The target is a YafO family toxin component of a toxin-antitoxin system from Marinobacter.

Target sequence: MVAVFTSKIIEDSMPEGQLKDLVEDFREYKSTGRRPENFGRDVAYDSDVTLKIVREEEVQHIHLKDAESNWPVRAMQFQMTSDCHLLYCPGAMNDDHYLLIAILEPDAHRLARDNNVMHRVGEMAERFRNVY

Starting nanobody, numbered sequentially along the chain: EVQLQESGGGLVQAGGSLRLSCAASGSTISGYILGWYRQAPGKQREVVAVIEDDGVAYYVDSVKGRFTISRDNAKNTVYLQMNSLKPEDTAVYYCNVRGRRGDPYNEWGKGTLVTVSS

In silico complex, binder last:
Amino acid sequence: MVAVFTSKIIEDSMPEGQLKDLVEDFREYKSTGRRPENFGRDVAYDSDVTLKIVREEEVQHIHLKDAESNWPVRAMQFQMTSDCHLLYCPGAMNDDHYLLIAILEPDAHRLARDNNVMHRVGEMAERFRNVY
Amino acid sequence: EVQLQESGGGLVQAGGSLRLSCAASGSTISGYILGWYRQAPGKQREVVAVIEDDGVAYYVDSVKGRFTISRDNAKNTVYLQMNSLKPEDTAVYYCNVRGRRGDPYNEWGKGTLVTVSS
């Protein structure tokens, strides 16, 4: 059964009701594969500049549809990109457990190149994955 | 092997509180991850909360802010304080002792029933 956990960072970034909706959408998505309309590309970080901890702790990101997004009806999920990213990780021992870590916005691609930001994200993922 | 026994379950009205205890015997819980899980009739067992040896806890989103897990290594006991209970919290609650990443140790309690009436 899919279990979703939230970090204090993401909890502090939005109203409780909005977070509850995001969590339910995420749970449904991982449980069934049914994509919420606002969930786009869902990939790991794997560039030449990706920190080792981010890669090793399996930090992923989902592109969230925003006002600047224009996703054609025929687009594949991989083609649905944005500058608003939901960062998350799966468990290490429980692959049906997930931690929602943060939302990077605006300009998520630039924020993801900030080593201070991404090292902190990686540390949060590592701590969660040591338990799960 | 550790042996685990839950207590503190019962019938409570919605909005009420219960405190579950899980006493461990046969081995120390020190150094292990402790958890509470629950299983409603006809459902799969699901995680509620876990707590590391250093006291850091994780909660599933549906109970965060309402439930508190704690441990007392000296008493070899893990607790779950459940506040603002809802009918959907109705389940058999199990305590769990397990290893960190890389350690396959995993033991379960026998369960205690919590029923929350509307």

All structures and effects on binding described here are computed, and none has been measured.

The first mutant is Y59F, in the nanobody's CDR2, where the tyrosine only grazes the target's F5. It comes out level with the starting design in the prediction, so the start remains the incumbent. Phenylalanine grazes F5 too. Nearby, the binder's K64 gains a hydrogen bond to target T6, while its Y58 loses contact with R127 and a hydrogen bond to the F128 backbone. The hydroxyl at 59 appears dispensable.

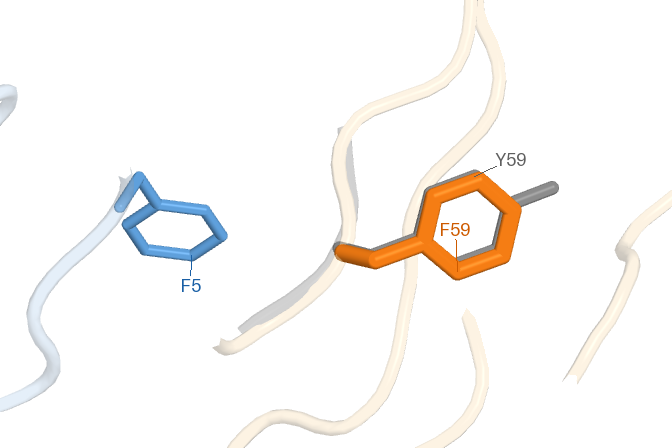
Y59F beside target F5, with the old side chain in gray, the new one in orange and target residues in blue. These views use one predicted model apiece and draw its polar contacts as dashes; only those that persist from model to model count as bonds in the text.

R101S changes a CDR3 arginine that forms a salt bridge with target E57, lies against A92, M93 and the like-charged R129, and hydrogen bonds to N130, including backbone to backbone. The mutant comes out behind in the prediction and is dropped. It has no reliable docked pose, so its contacts cannot be read, but serine presumably lacks the reach and charge to engage E57.

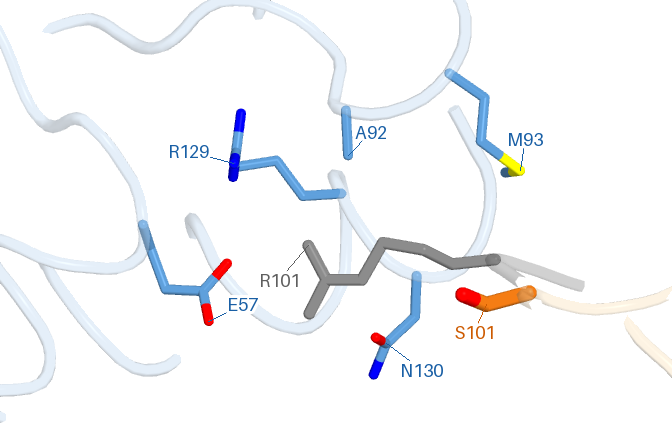
R101S laid onto the earlier design's pose, with target E57, A92, M93, R129 and N130.

Next is V56Y in CDR2, where valine rests against R127 on a target helix. This one comes out ahead in the prediction and becomes the incumbent. Tyrosine keeps the same partner, and the binder's R100 picks up contact with target N130. An aromatic ring offers an arginine a broad face and possibly a cation-pi interaction, which may explain its advantage over valine.

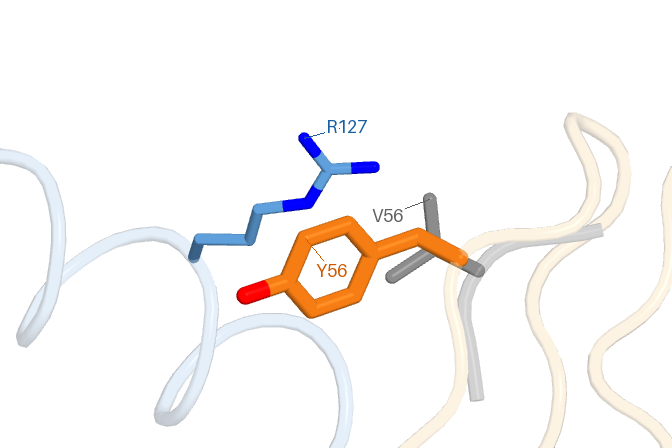
V56Y next to target R127.

R101Y puts an aromatic ring in place of the arginine that pairs with target E57 and contacts the stretch around M93 and N130. The prediction puts it far behind the incumbent, and arginine stays. Again the complex cannot be modelled with confidence. With both a small and a large neutral replacement faring poorly, the site seems to need arginine's charge and flexible length together, or at least something that bulk alone cannot supply.

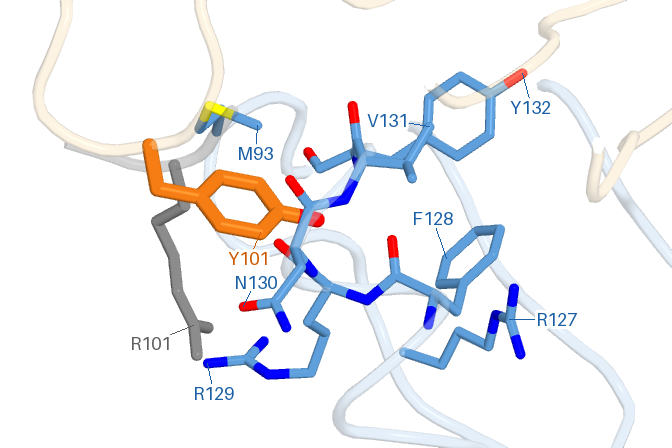
R101Y overlaid on the earlier design's pose, with target M93 and residues R127 through Y132.

R98W replaces another CDR3 arginine, which hydrogen bonds to the backbone of target V131. It comes out far behind in the prediction and is discarded. No trustworthy pose emerges. A rigid indole may be unable to reach the same backbone carbonyl, or may crowd the target's C-terminal end; this mutant cannot separate the two explanations.

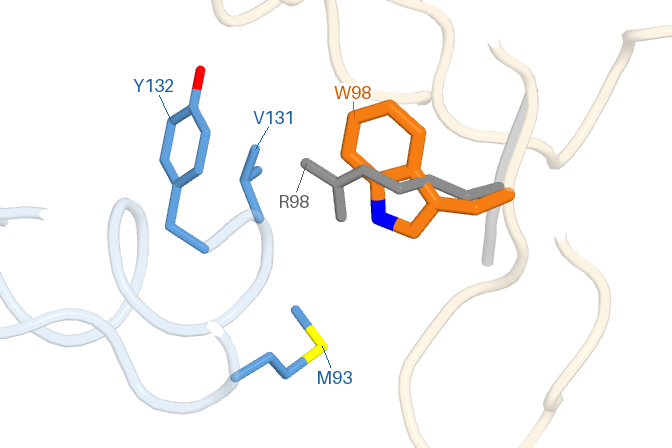
R98W placed on the earlier design's pose, near target M93, V131 and Y132.

In CDR2, E52A trims a glutamate that, in the incumbent, makes a salt bridge with target R127 and touches V131. The two designs come out about even in the prediction, so E52 is retained. Alanine loses the bridge and only brushes V131. The binder's V47 also loses contact with H97 and Y132, and its R100 with N130. Apparently this bridge contributes little, perhaps because the binder's D54 can also pair with R127.

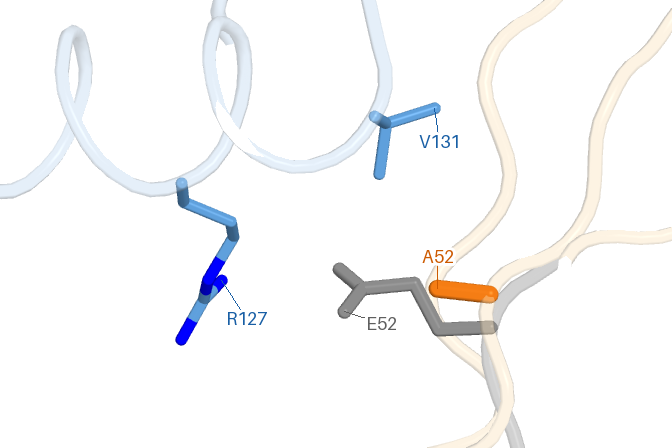
E52A with target R127 and V131.

Y56Q exchanges the tyrosine lying against target R127 for glutamine. In the prediction it comes out behind, and the incumbent keeps its tyrosine. Glutamine still touches R127, so the list of partners does not explain the difference. The likely issue is the quality of the contact, since a flexible amide offers less flat surface than a ring.

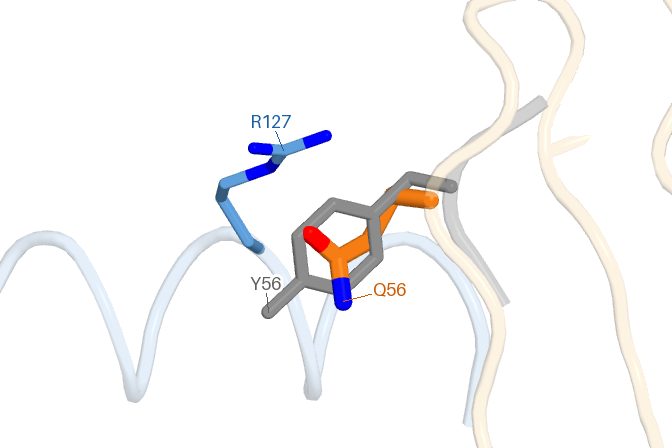
Y56Q alongside target R127.

E52Y swaps the glutamate that contacts target R127 and V131 for a large aromatic residue. This mutant comes out far behind in the prediction and is not kept. Its placement on the target is uncertain. Since alanine removes the same charge without an evident penalty, the more plausible problem is too little room for a ring against the target helix.

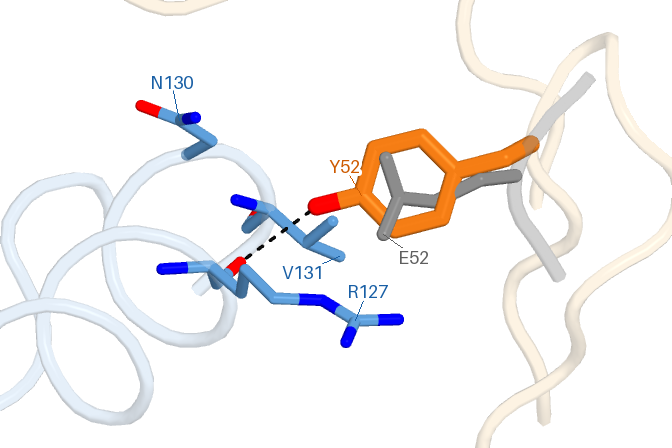
E52Y near target R127, N130 and V131.

Y59M alters the CDR2 tyrosine at the edge of target F5. The prediction has it level with the incumbent, which stays. Methionine also makes only glancing contact with F5, while the binder's neighboring V60 now packs against that residue. Tyrosine, phenylalanine and methionine all serve about equally, suggesting that this side chain is peripheral.

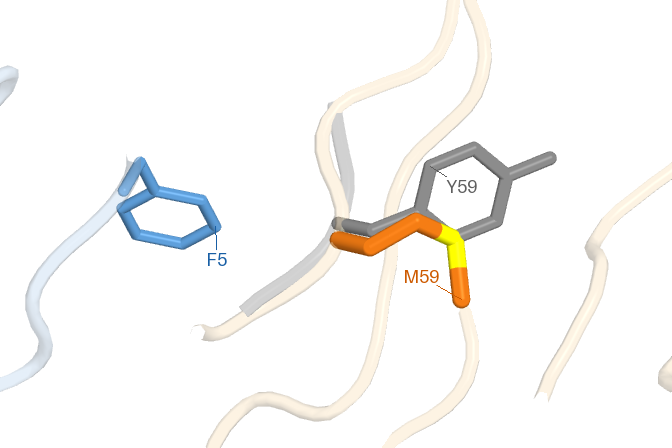
Y59M beside target F5.

R100T shortens a CDR3 arginine that leans on target N130. It comes out neither ahead nor behind in the prediction and is not adopted. Threonine maintains the N130 contact, so neither length nor positive charge seems necessary here, in contrast to the adjacent R101.

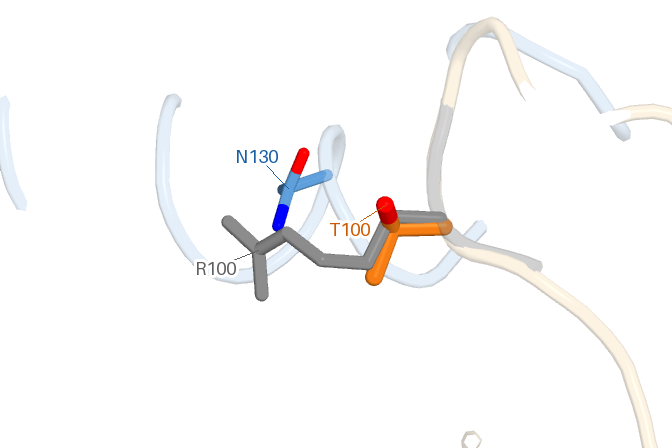
R100T with target N130.

Y58M changes a CDR2 tyrosine that packs against target F5, F128, V131 and Y132 and hydrogen bonds to the F128 backbone. The mutant comes out far ahead in the prediction and takes over as the incumbent, carrying Y56 with it. Methionine packs against just F5 and Y132, and the hydrogen bond is gone. The binder's V47, V50 and R100 also lose their contacts with Y132, V131 and N130, respectively. These losses do not explain the gain. One possibility is that a flexible, nonpolar chain fits among the target's aromatic rings with less strain than tyrosine does.

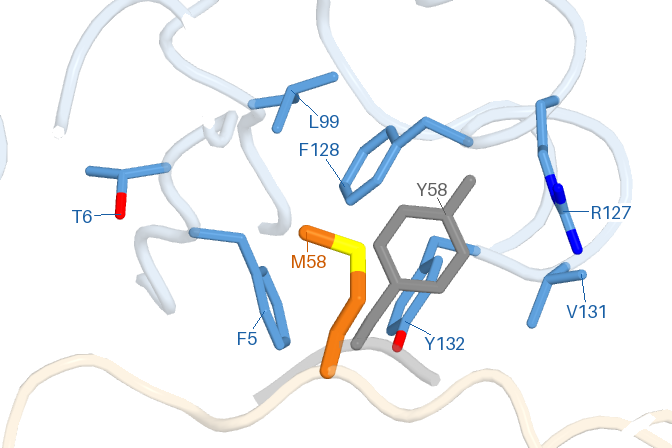
Y58M among target F5, T6, L99, R127, F128, V131 and Y132.

Y32L is a CDR1 change at a tyrosine with no consistent target contact. It comes out level in the prediction, leaving the incumbent in place. Leucine finds no steady partner either, as would be expected of a position outside the interface.

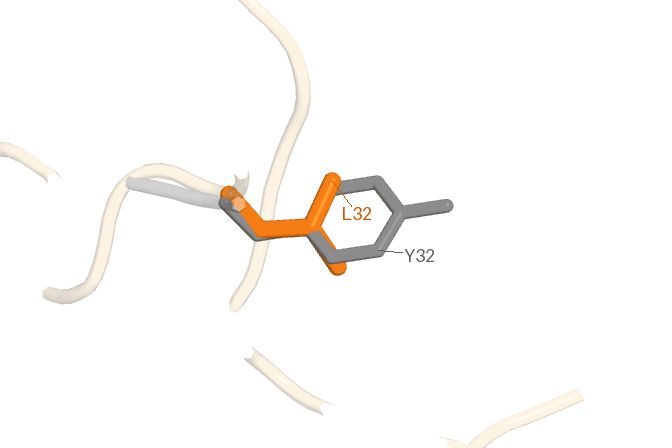
Y32L, with no target residue close enough to be drawn.

R100I replaces a CDR3 arginine that in the current incumbent only skims target M93, N130 and V131. The predicted result is a tie, and arginine is kept. Isoleucine lightly touches M93 and N130. There seems to be no snug pocket here to reward a hydrophobic side chain.

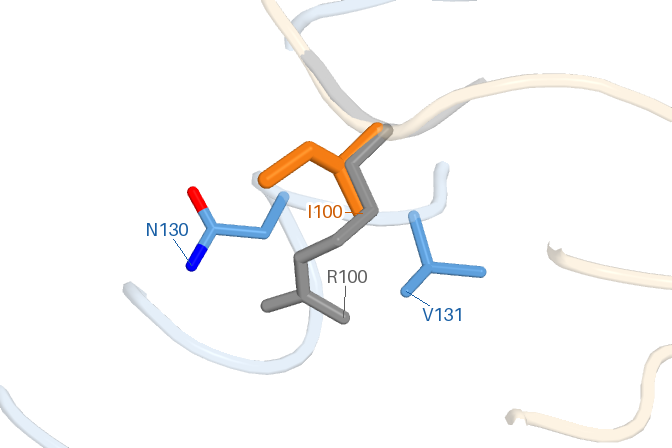
R100I near target N130 and V131.

V50T introduces a hydroxyl at a CDR2 valine that sits against Y132, the target's C-terminal residue. It comes out ahead in the prediction and becomes the incumbent, joining Y56 and M58. Threonine packs against both V131 and Y132 and hydrogen bonds to Y132. The binder's V47 regains Y132, M58 reaches V131 and V60 meets F5, although D61 loses its salt bridge with target R27. Threonine is nearly the same shape as valine, so it probably helps by adding a polar bond without sacrificing fit.

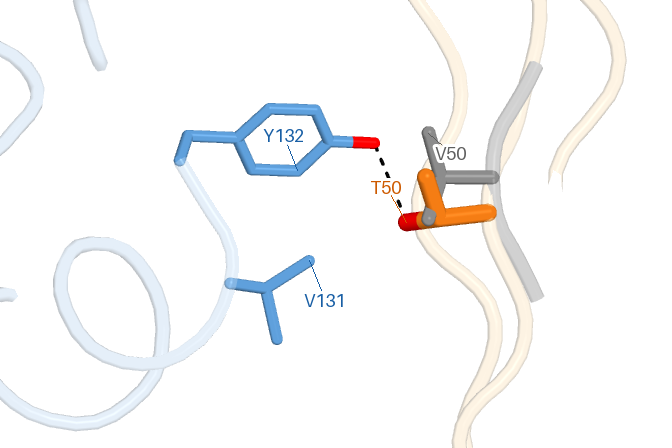
V50T against target V131 and Y132.

R100G removes the side chain of the CDR3 arginine, which is again resting on target N130. Mutant and incumbent come out about even in the prediction, so the change is not carried forward. Glycine makes only faint contact with M93 and N130. That even glycine is tolerated suggests the side chain does little for predicted binding.

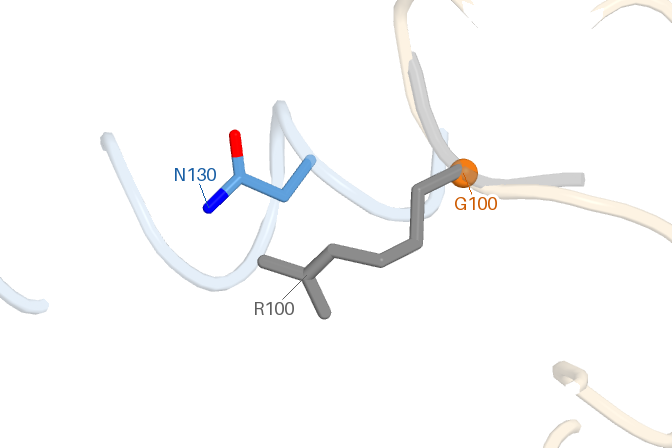
R100G next to target N130.

D54A takes away a CDR2 aspartate that forms a salt bridge with target R127. The prediction shows no clear difference, and D54 stays. Alanine has no lasting target contact, while the binder's R101 gains contact with M93. As with E52A, the remaining acid may be enough for R127, or these bridges may simply be worth little. No mutant removes both.

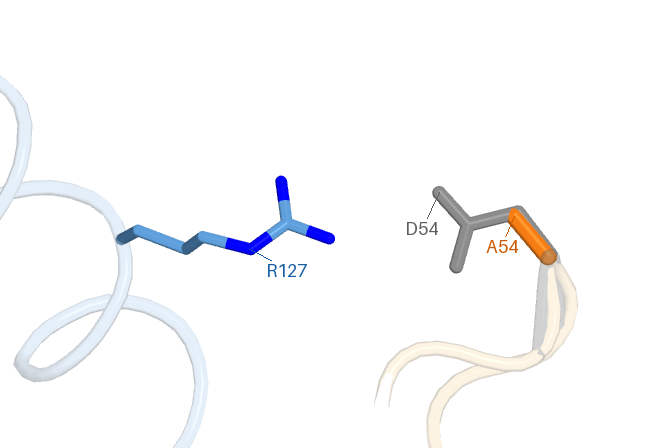
D54A with target R127.

R100K keeps the positive charge at the CDR3 position touching target N130. It too comes out level in the prediction, and the incumbent is unchanged. Lysine just brushes N130, and the salt bridge between binder D61 and target R27 reappears without evident benefit. Charged, polar, hydrophobic and absent side chains thus all perform similarly at 100.

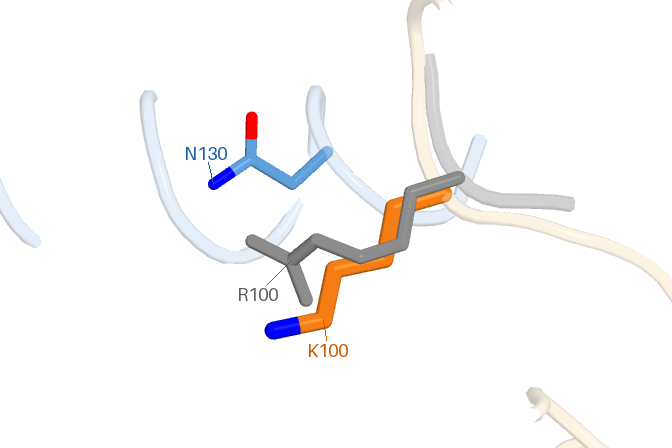
R100K near target N130.

Y56F removes the hydroxyl from the CDR2 ring that lies against target R127. In the prediction it comes out even with the incumbent, so tyrosine remains. Phenylalanine preserves the R127 contact, and the bridge from binder D61 to target R27 shows up here as well. With valine and glutamine both behind tyrosine, the aromatic ring looks like the useful feature.

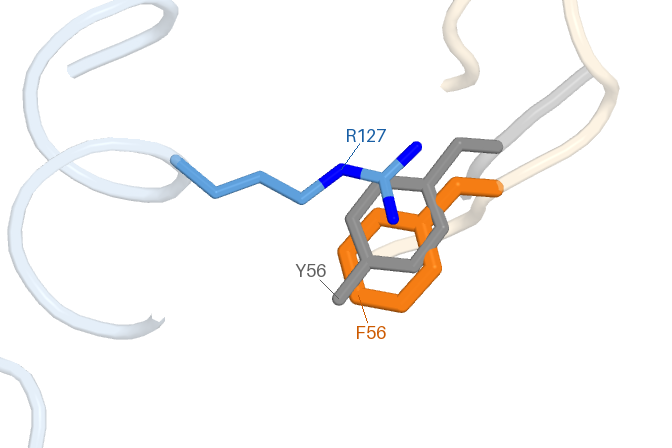
Y56F alongside target R127.

The best design overall combines V50T, V56Y and Y58M. It comes out far ahead of the starting nanobody in the prediction, with a confidently modelled interface.

Final sequence: EVQLQESGGGLVQAGGSLRLSCAASGSTISGYILGWYRQAPGKQREVVATIEDDGYAMYVDSVKGRFTISRDNAKNTVYLQMNSLKPEDTAVYYCNVRGRRGDPYNEWGKGTLVTVSS

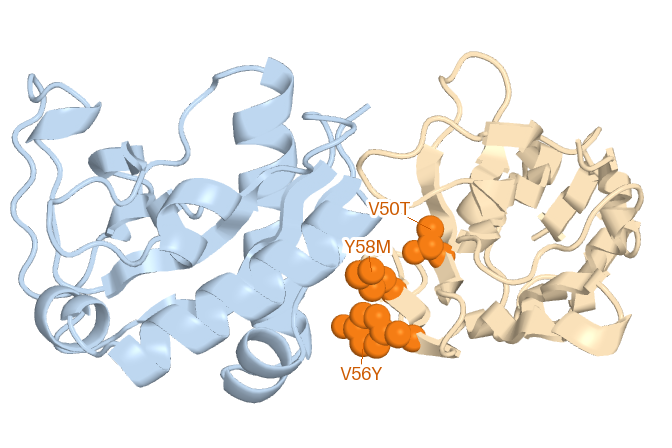
The whole final complex, with the target in pale blue, the binder in pale orange and the side chains that differ from the start as orange spheres.

The predictions favor a binder that covers the target's C-terminal residues, R127 through Y132, together with F5 on its N-terminal strand. In CDR2 they favor methionine over tyrosine at 58, among target F5, F128, V131 and Y132. They also favor threonine at 50, small and able to hydrogen bond to Y132, and an aromatic ring at 56 against R127, with tyrosine and phenylalanine about equal. In CDR3 they favor keeping R98 for the V131 backbone and R101 for E57 and N130.

The binder's framework also takes part in the modelled interface. V47 packs against target F5, H97 and Y132, V60 against A3 and F5, D61 pairs backbone to backbone with V4, and K64 forms a salt bridge with E11. No mutant changes these residues, so their importance is untested.

Binder positions 32, 59 and 100 tolerate the replacements tried, and either acid at 52 or 54 can become alanine on its own. The changes to avoid, according to the predictions, are tyrosine at 52, tryptophan at 98, serine or tyrosine at 101, and giving up the ring at 56 for valine or glutamine.